Target, a phosphoesterase from Bacillota: MGATYGVVLVSDSHGDEKALQKLLSRIAEMERRPDAIFHMGDFVTDGRYLEEESGIPVVSVRGNCDLWAAEEPEDRLLNINGCRVFLTHGHRYRVKAGYLQLTLAAQEREARVCCFGHTHRADCFVDGGCLFLNPGSLLSPRQGNPGYLLLMVDREGNPSADFYEI

Starting design, a 68-residue minibinder: SARRAALSGFRRTKRRVLRELAARGDLGEEREFFDRVYALHERAKTAGAEELPELEAQLREILAEIRQ

Co-folded model of the target and the binder:
């Protein structure tokens, strides 16, 4: 129980305070506080806002619209209970044109999970033993309603994810 | 105001701690540090200008532990 790690994944919130406040409300209603929030960019300052308001650590990467956020990296490789998690906004890997570059980047890093954004399309698929997760846009998703993914990584490092609307 | 200045210092130090933990990237092992930061964040919501420097000092203790 205490070894399972829970992460809220969000992306492409584009400065919309109402969407961010709705997310904060959903997080406050959870039976157990998530251990972290991952924000995959556009805009990293939205992640800063979430962190300041919630006290929950936010791990961010720069999106294509995050021009002078020099303190945030473009990509990250994280470890949760032995599960290697690759974070990227995805624009550097041309994810709007297909997933080949992204899947090669994840494979090169030996990632078990890859979290990305940019397309504004919620998606969950497996390729080469890696779970690829995109929460879509917190503001204006291409399909469906705004939401987030809840990533759970158990004690053995096994990931699972589910989508929730705000 | 004195509280606003003290809160700004607390928030800046909190961000530094959280950024260093994220840069290490070993999130499962870092959970205890994150929980301590969260507890301080919750106390800071209602802390006055005189208490906030003490809460910031506790963040600095966490930062020192991370760097060991």

The site on the target combined a hydrophobic patch (Y5, F38, L78, I80), accessible strand backbone at R76 and N79, a loop from G55 to P57, and charged residues including R33, D35 and E52. The binder faced it with its first two helices and their connecting loop.

All structures and binding outcomes here were computed, not measured. Residues belong to the binder unless marked as the target's.

## Trial 1: R19H + D26M + H41A

R19 lay against target E71, D26 hydrogen-bonded to target N79, and H41 touched target S54 and G55, bonding to the latter's backbone. With these swaps, we saw far looser predicted binding. No reliable pose emerged, so the loss of polar contacts was only a possible cause.

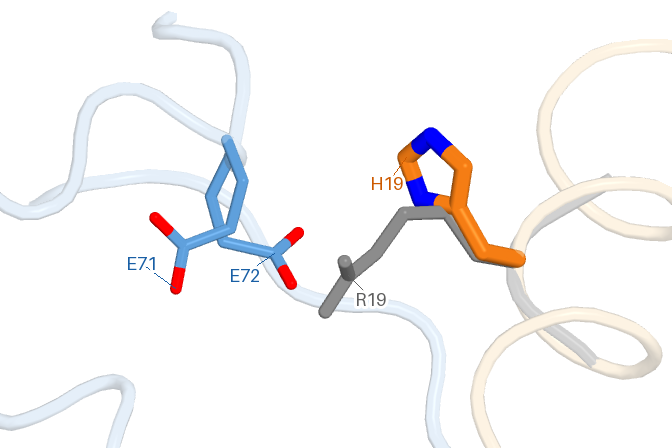
R19H near target E71 and E72, with the old side chain gray, the new one orange and target residues blue. Only one of the repeated predictions is pictured each time, with dashes for its possible hydrogen bonds; a bond that most other predictions lack is treated as absent in the text.

## Trial 2: K14T + A22V + R31S

K14 formed a salt bridge with target E52, and A22 met target V59 and R76. R31 paired with target D35 and bonded to the backbone of target G2 and T4. The swaps rendered the binder far less potent in the prediction, its placement uncertain. Short, neutral side chains probably could not replace the salt bridges.

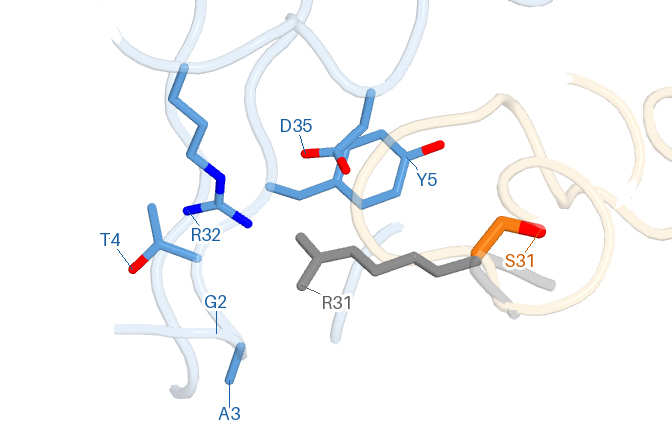
R31S with target G2, T4 and D35.

## Trial 3: A23E + H41S + K45H

A23 grazed target R76, H41 met target S54 and G55, and K45 had no stable partner. The computed consequence was much worse binding, with no dependable pose. Serine may have been too short to replace histidine, though that swap was not isolated.

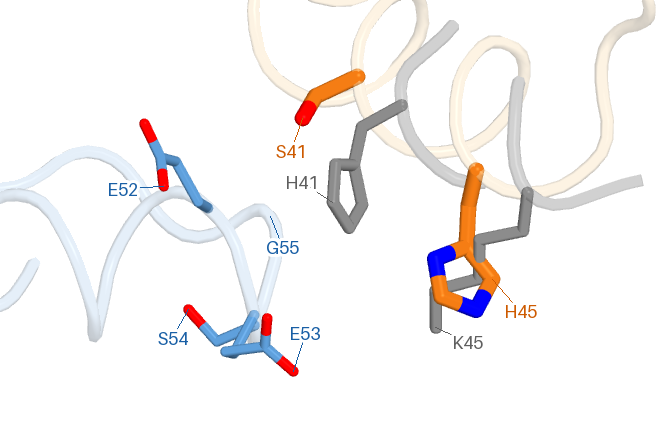
H41S + K45H with target E52 through G55.

## Trial 4: K14N + L18H + L27Q

K14 paired with target E52, L18 rested on target E51 and P57, and L27 occupied the hydrophobic patch. The swaps seemed to diminish predicted affinity sharply. The complex was too uncertain to read, but making both leucines polar plausibly cost packing.

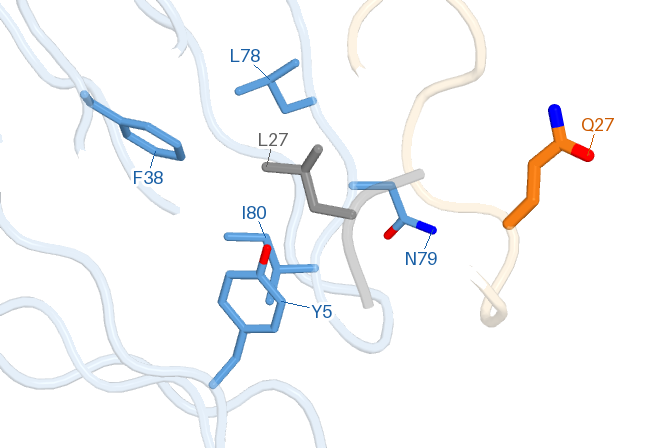
L27Q with target Y5, F38, L78 and I80.

## Trial 5: A23W + Y38Q

A23 brushed target R76, while Y38, on the second helix, lay against target R33 and G55. With both replaced, modelled binding was far looser and the pose unresolved. Either tryptophan's bulk or the missing tyrosine ring could have been responsible.

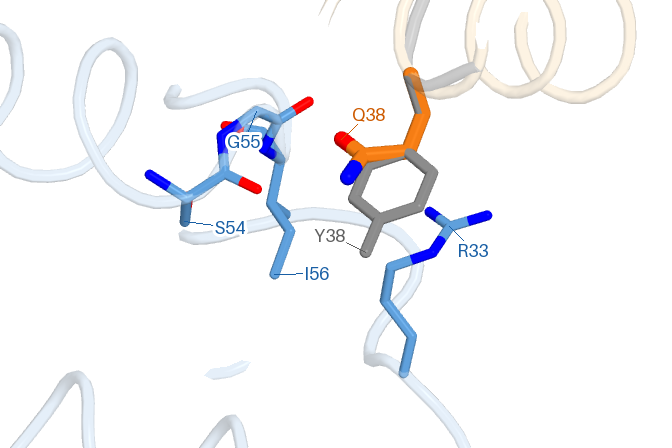
Y38Q with target R33, G55 and I56.

## Trial 6: R15Y + R19Y + Y38L

R15 sat near the like-charged target R48, R19 touched target E71, and Y38 met target R33 and G55. These swaps made the binder's expected potency much lower and left no trustworthy pose. Removing two arginines may have weakened attraction to nearby target glutamates.

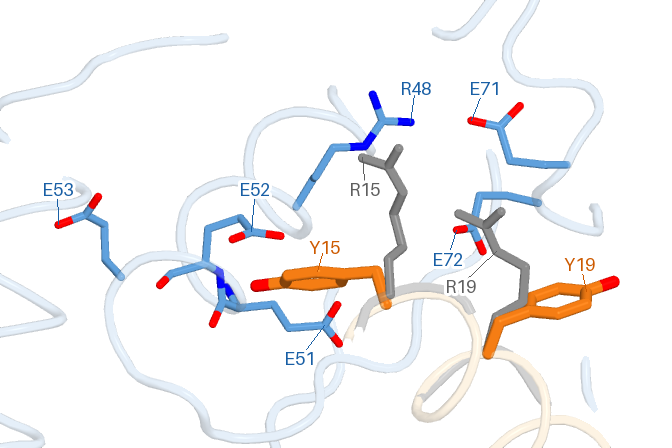
R15Y + R19Y with target R48, E52 and E71.

## Trial 7: A22E + A23Y + K45I

A22 nestled against target V59, A23 skimmed target R76, and K45 lacked a lasting contact. The predicted result was far worse binding. No clear pose explained it, though larger residues might have crowded the end of the first helix.

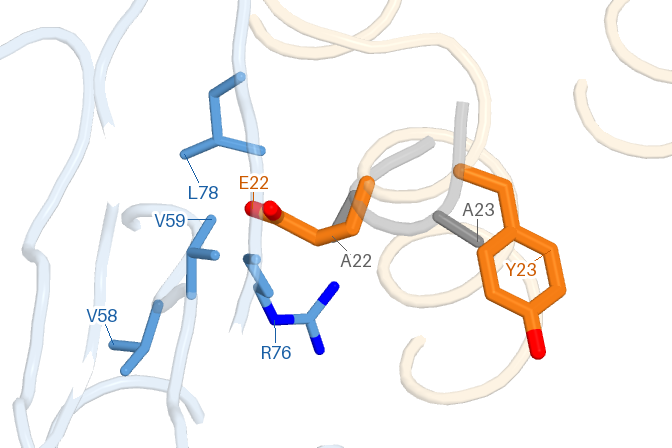
A22E + A23Y with target V59 and R76.

## Trial 8: A22F + L27P + F34H

A22 touched target V59 and F34 touched target P57. L27 covered the hydrophobic patch and shared a backbone hydrogen bond with target N79. Computed affinity appeared to fall steeply, with no credible placement. Proline lacks an amide hydrogen and could have disrupted that backbone pairing.

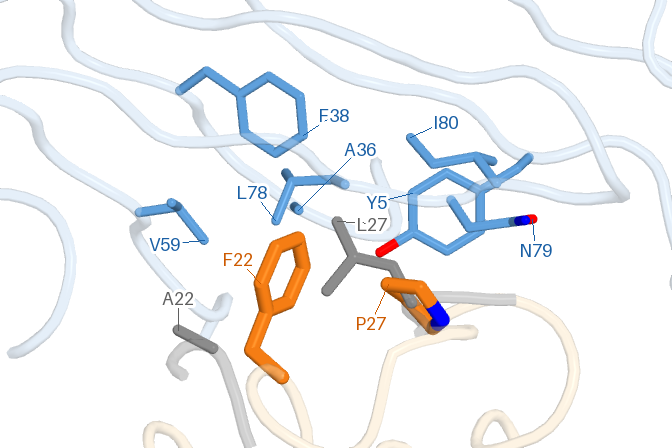
L27P + A22F with target F38, V59 and N79.

## Trial 9: G25H + E42K

G25, in the loop, bonded backbone to backbone with target N79, while E42 just reached target S54. With these swaps, we saw roughly steady predicted binding.

H25 kept that bond, added one to the backbone of target L77, and leaned on target L78 and N79. However, L27 lost target I80 and H41 lost its bond to target G55, perhaps cancelling the gains. The starting design remained the running best.

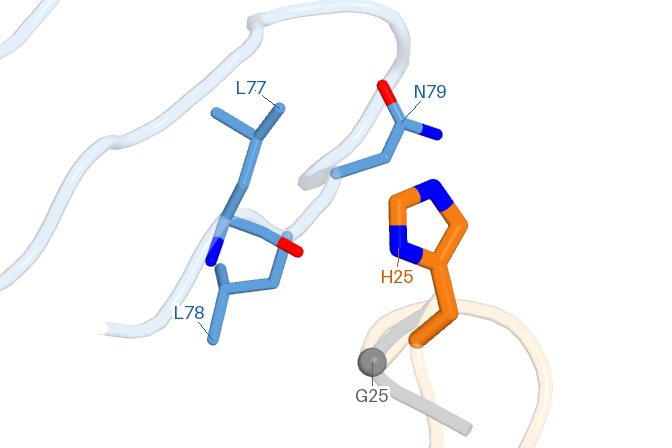
G25H with target L77, L78 and N79.

## Trial 10: L27I + Y38A + K45E

L27 sat in the hydrophobic patch, Y38 touched target R33 and G55, and K45 had no regular partner. The swaps rendered the modelled binder far less potent. Its position was uncertain, but altered packing at both 27 and 38 was a plausible cause.

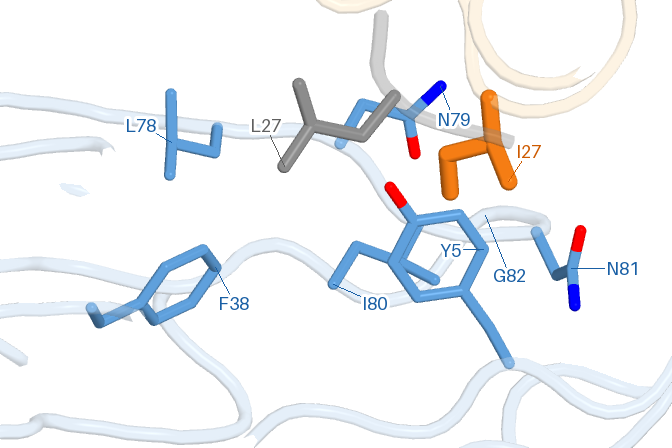
L27I with target Y5, F38, L78 and I80.

## Trial 11: R15Q + G28Q + Y38G

R15 neighbored target R48, G28 grazed target Y5 and N79 through N81, and Y38 met target R33 and G55. The computed consequence was much weaker binding, without a reliable pose. Glycine at 38 removed the ring and may also have destabilized the helix.

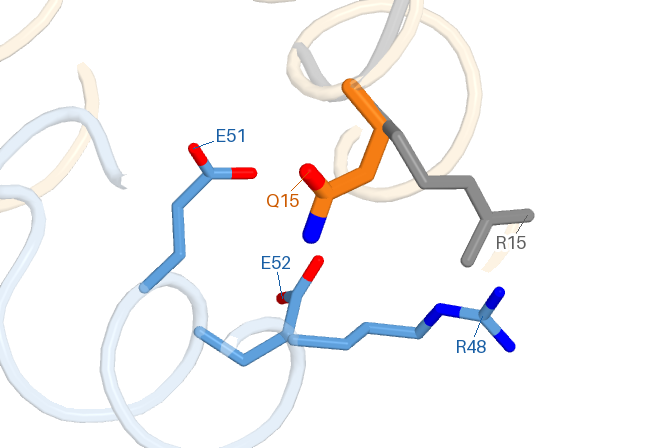
R15Q with target R48, E51 and E52.

## Trial 12: R11K + E29A + Q58E

R11 lay against target E52 in a salt bridge. E29 and Q58, on the second and third helices, had no stable target contacts. The swaps seemed to enhance predicted affinity, giving a new running best.

None of the new residues held the target steadily. K14 also lost its salt bridge to target E52, while R31 gained a bond to the backbone of target A3. These contacts did not readily explain the improvement.

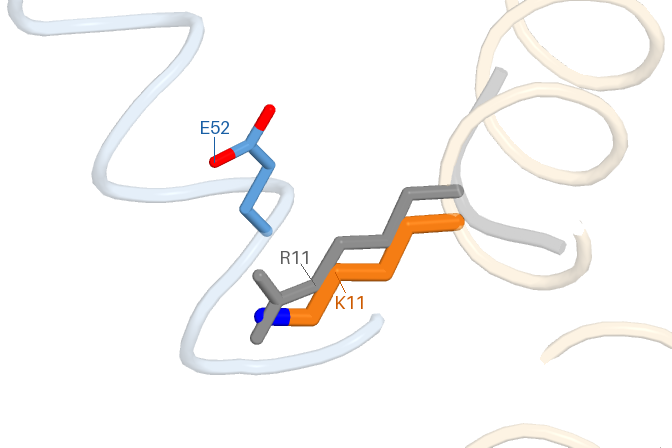
R11K with target E52.

## Trial 13: G25E + L27K

G25 and L27 both paired with the backbone of target N79, and L27 filled the hydrophobic patch. With these swaps, we saw tighter predicted binding, and both were carried forward.

The backbone bonds survived. K27 lost target F38 but kept the rest of the patch, presumably through lysine's hydrocarbon stem. L18 gained target G55, L21 gained target P57, and E30 bonded to target Y5. These additions may have outweighed the hydrogen bonds lost from D26 and R31.

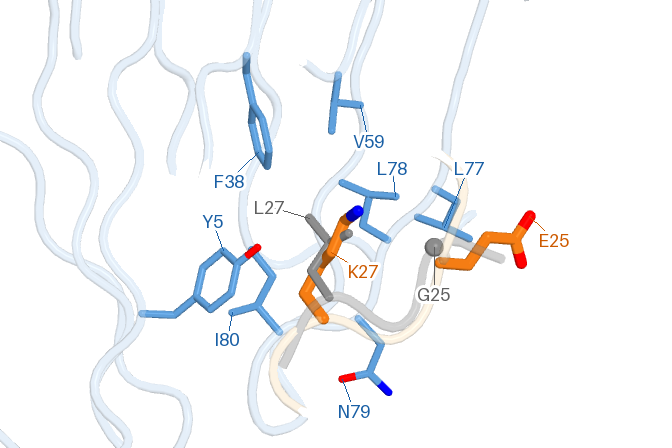
L27K + G25E with target Y5, F38, L78 and N79.

## Trial 14: K27L + E30V + F34A

K27 touched target Y5, L78 and I80, E30 bonded to target Y5, and F34 now met target R33, D35, I56 and P57. The swaps rendered the binder more potent in the prediction, making this the running best.

L27 recovered target F38, V30 had no stable contact, and A34 kept only target P57. A22 and R24 gained backbone hydrogen bonds to target R76, and R31 settled against target Y5. Fuller coverage of the patch or less bulk at 34 may have improved the fit.

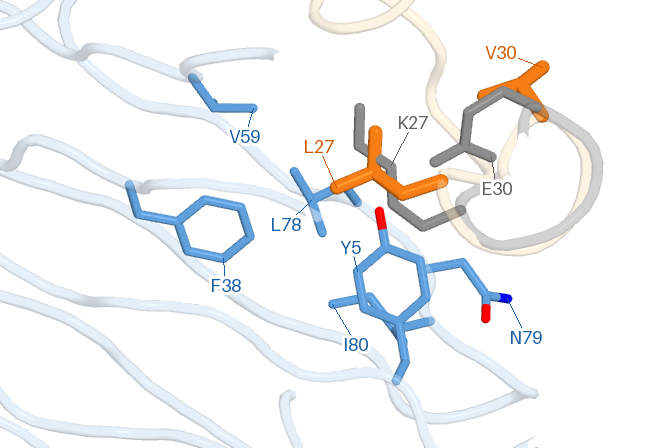
K27L + E30V with target Y5, F38, L78 and I80.

## Trial 15: K11R + R24M

K11 by now rested on target E52, and R24 made a backbone hydrogen bond to target R76. The computed result was that binding held about level, and the running best stood. R11 regained its salt bridge, apparently to little benefit. M24 kept the backbone bond, which evidently did not need arginine.

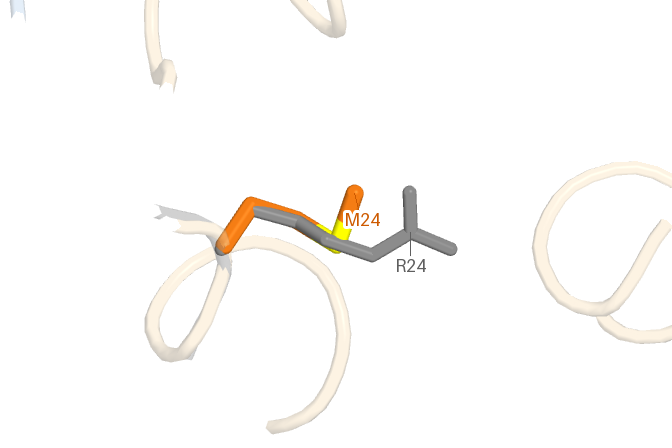
R24M, with no target residue close enough to draw.

## Trial 16: K11L + E25M + L27I

K11 touched target E52, E25 and L27 paired with target N79, and L27 spanned the hydrophobic patch. The swaps seemed to diminish predicted affinity and were dropped.

L11 only grazed target E52, and M25 added packing against target L77. I27 kept only target I80 from the patch, and both bonds to target R76 disappeared. Isoleucine, branching nearer the backbone, probably fitted less well than leucine or lysine.

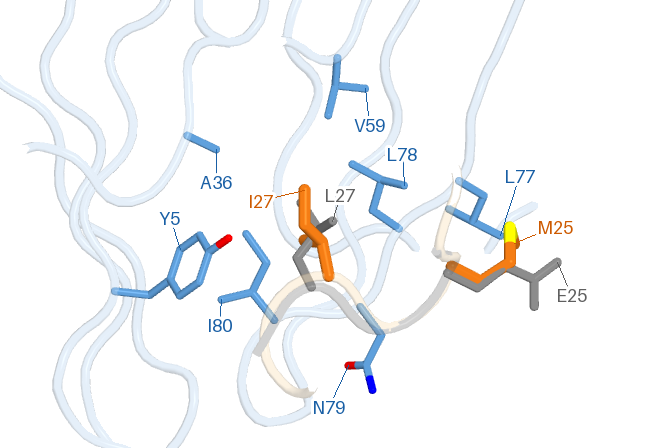
L27I + E25M with target Y5, L77, N79 and I80.

## Trial 17: L18Y + D35E

L18 lay against target E51, G55 and P57. Binder D35 paired with target R33, close to the target's own D35. With these swaps, we saw looser predicted binding, and neither was kept.

Both new residues preserved those contacts, and Y18 added a bond to the backbone of target G55. The salt bridge to target E52 passed from R15 to K11, Y38 traded target I56 for target G55, and H41 lost its bond to target S54. The larger side chains may have nudged their neighbors out of place.

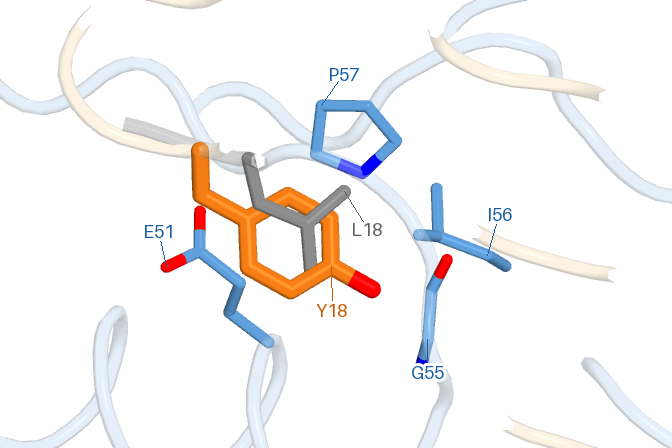
L18Y with target E51, G55 and P57.

## What the predictions favored

The overall best came from trial 14 and was predicted to bind far better than the start. It carried R11K + G25E + E29A + E30V + F34A + Q58E.

Final design: SARRAALSGFKRTKRRVLRELAAREDLGAVREFADRVYALHERAKTAGAEELPELEAELREILAEIRQ

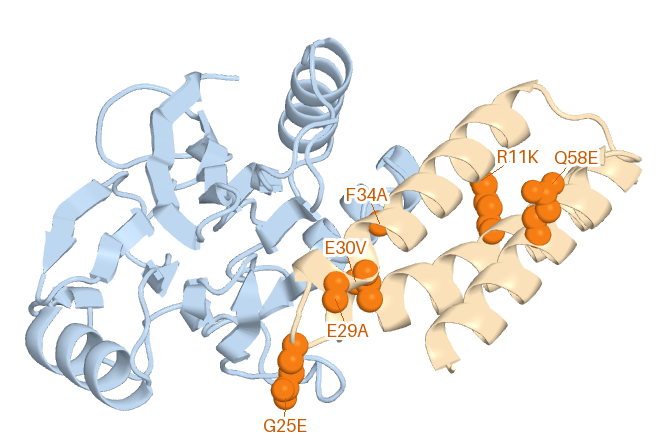
The final complex, with the target pale blue, the binder pale orange and side chains that differ from the start as orange spheres.

The predictions favored leucine at 27 on the hydrophobic patch, although lysine was tolerated, alongside backbone hydrogen bonds to target R76 and N79. Loop positions 24 and 25 accepted varied side chains. The best design placed leucine at 18 and small alanines at 22 and 34 around target P57 and V59, with the rings of Y38 and H41 along target S54 to I56.

Charges complemented this packing: R15 paired with target E52, R19 with target E71, R31 with target D35, and binder D35 with target R33. A salt bridge from position 11 appeared dispensable.

The predictions disfavored designs that enlarged A22, put a ring at 18, replaced R31, Y38 or H41, or put isoleucine, glutamine or proline at 27. Because every trial combined swaps, each of these preferences remained an inference.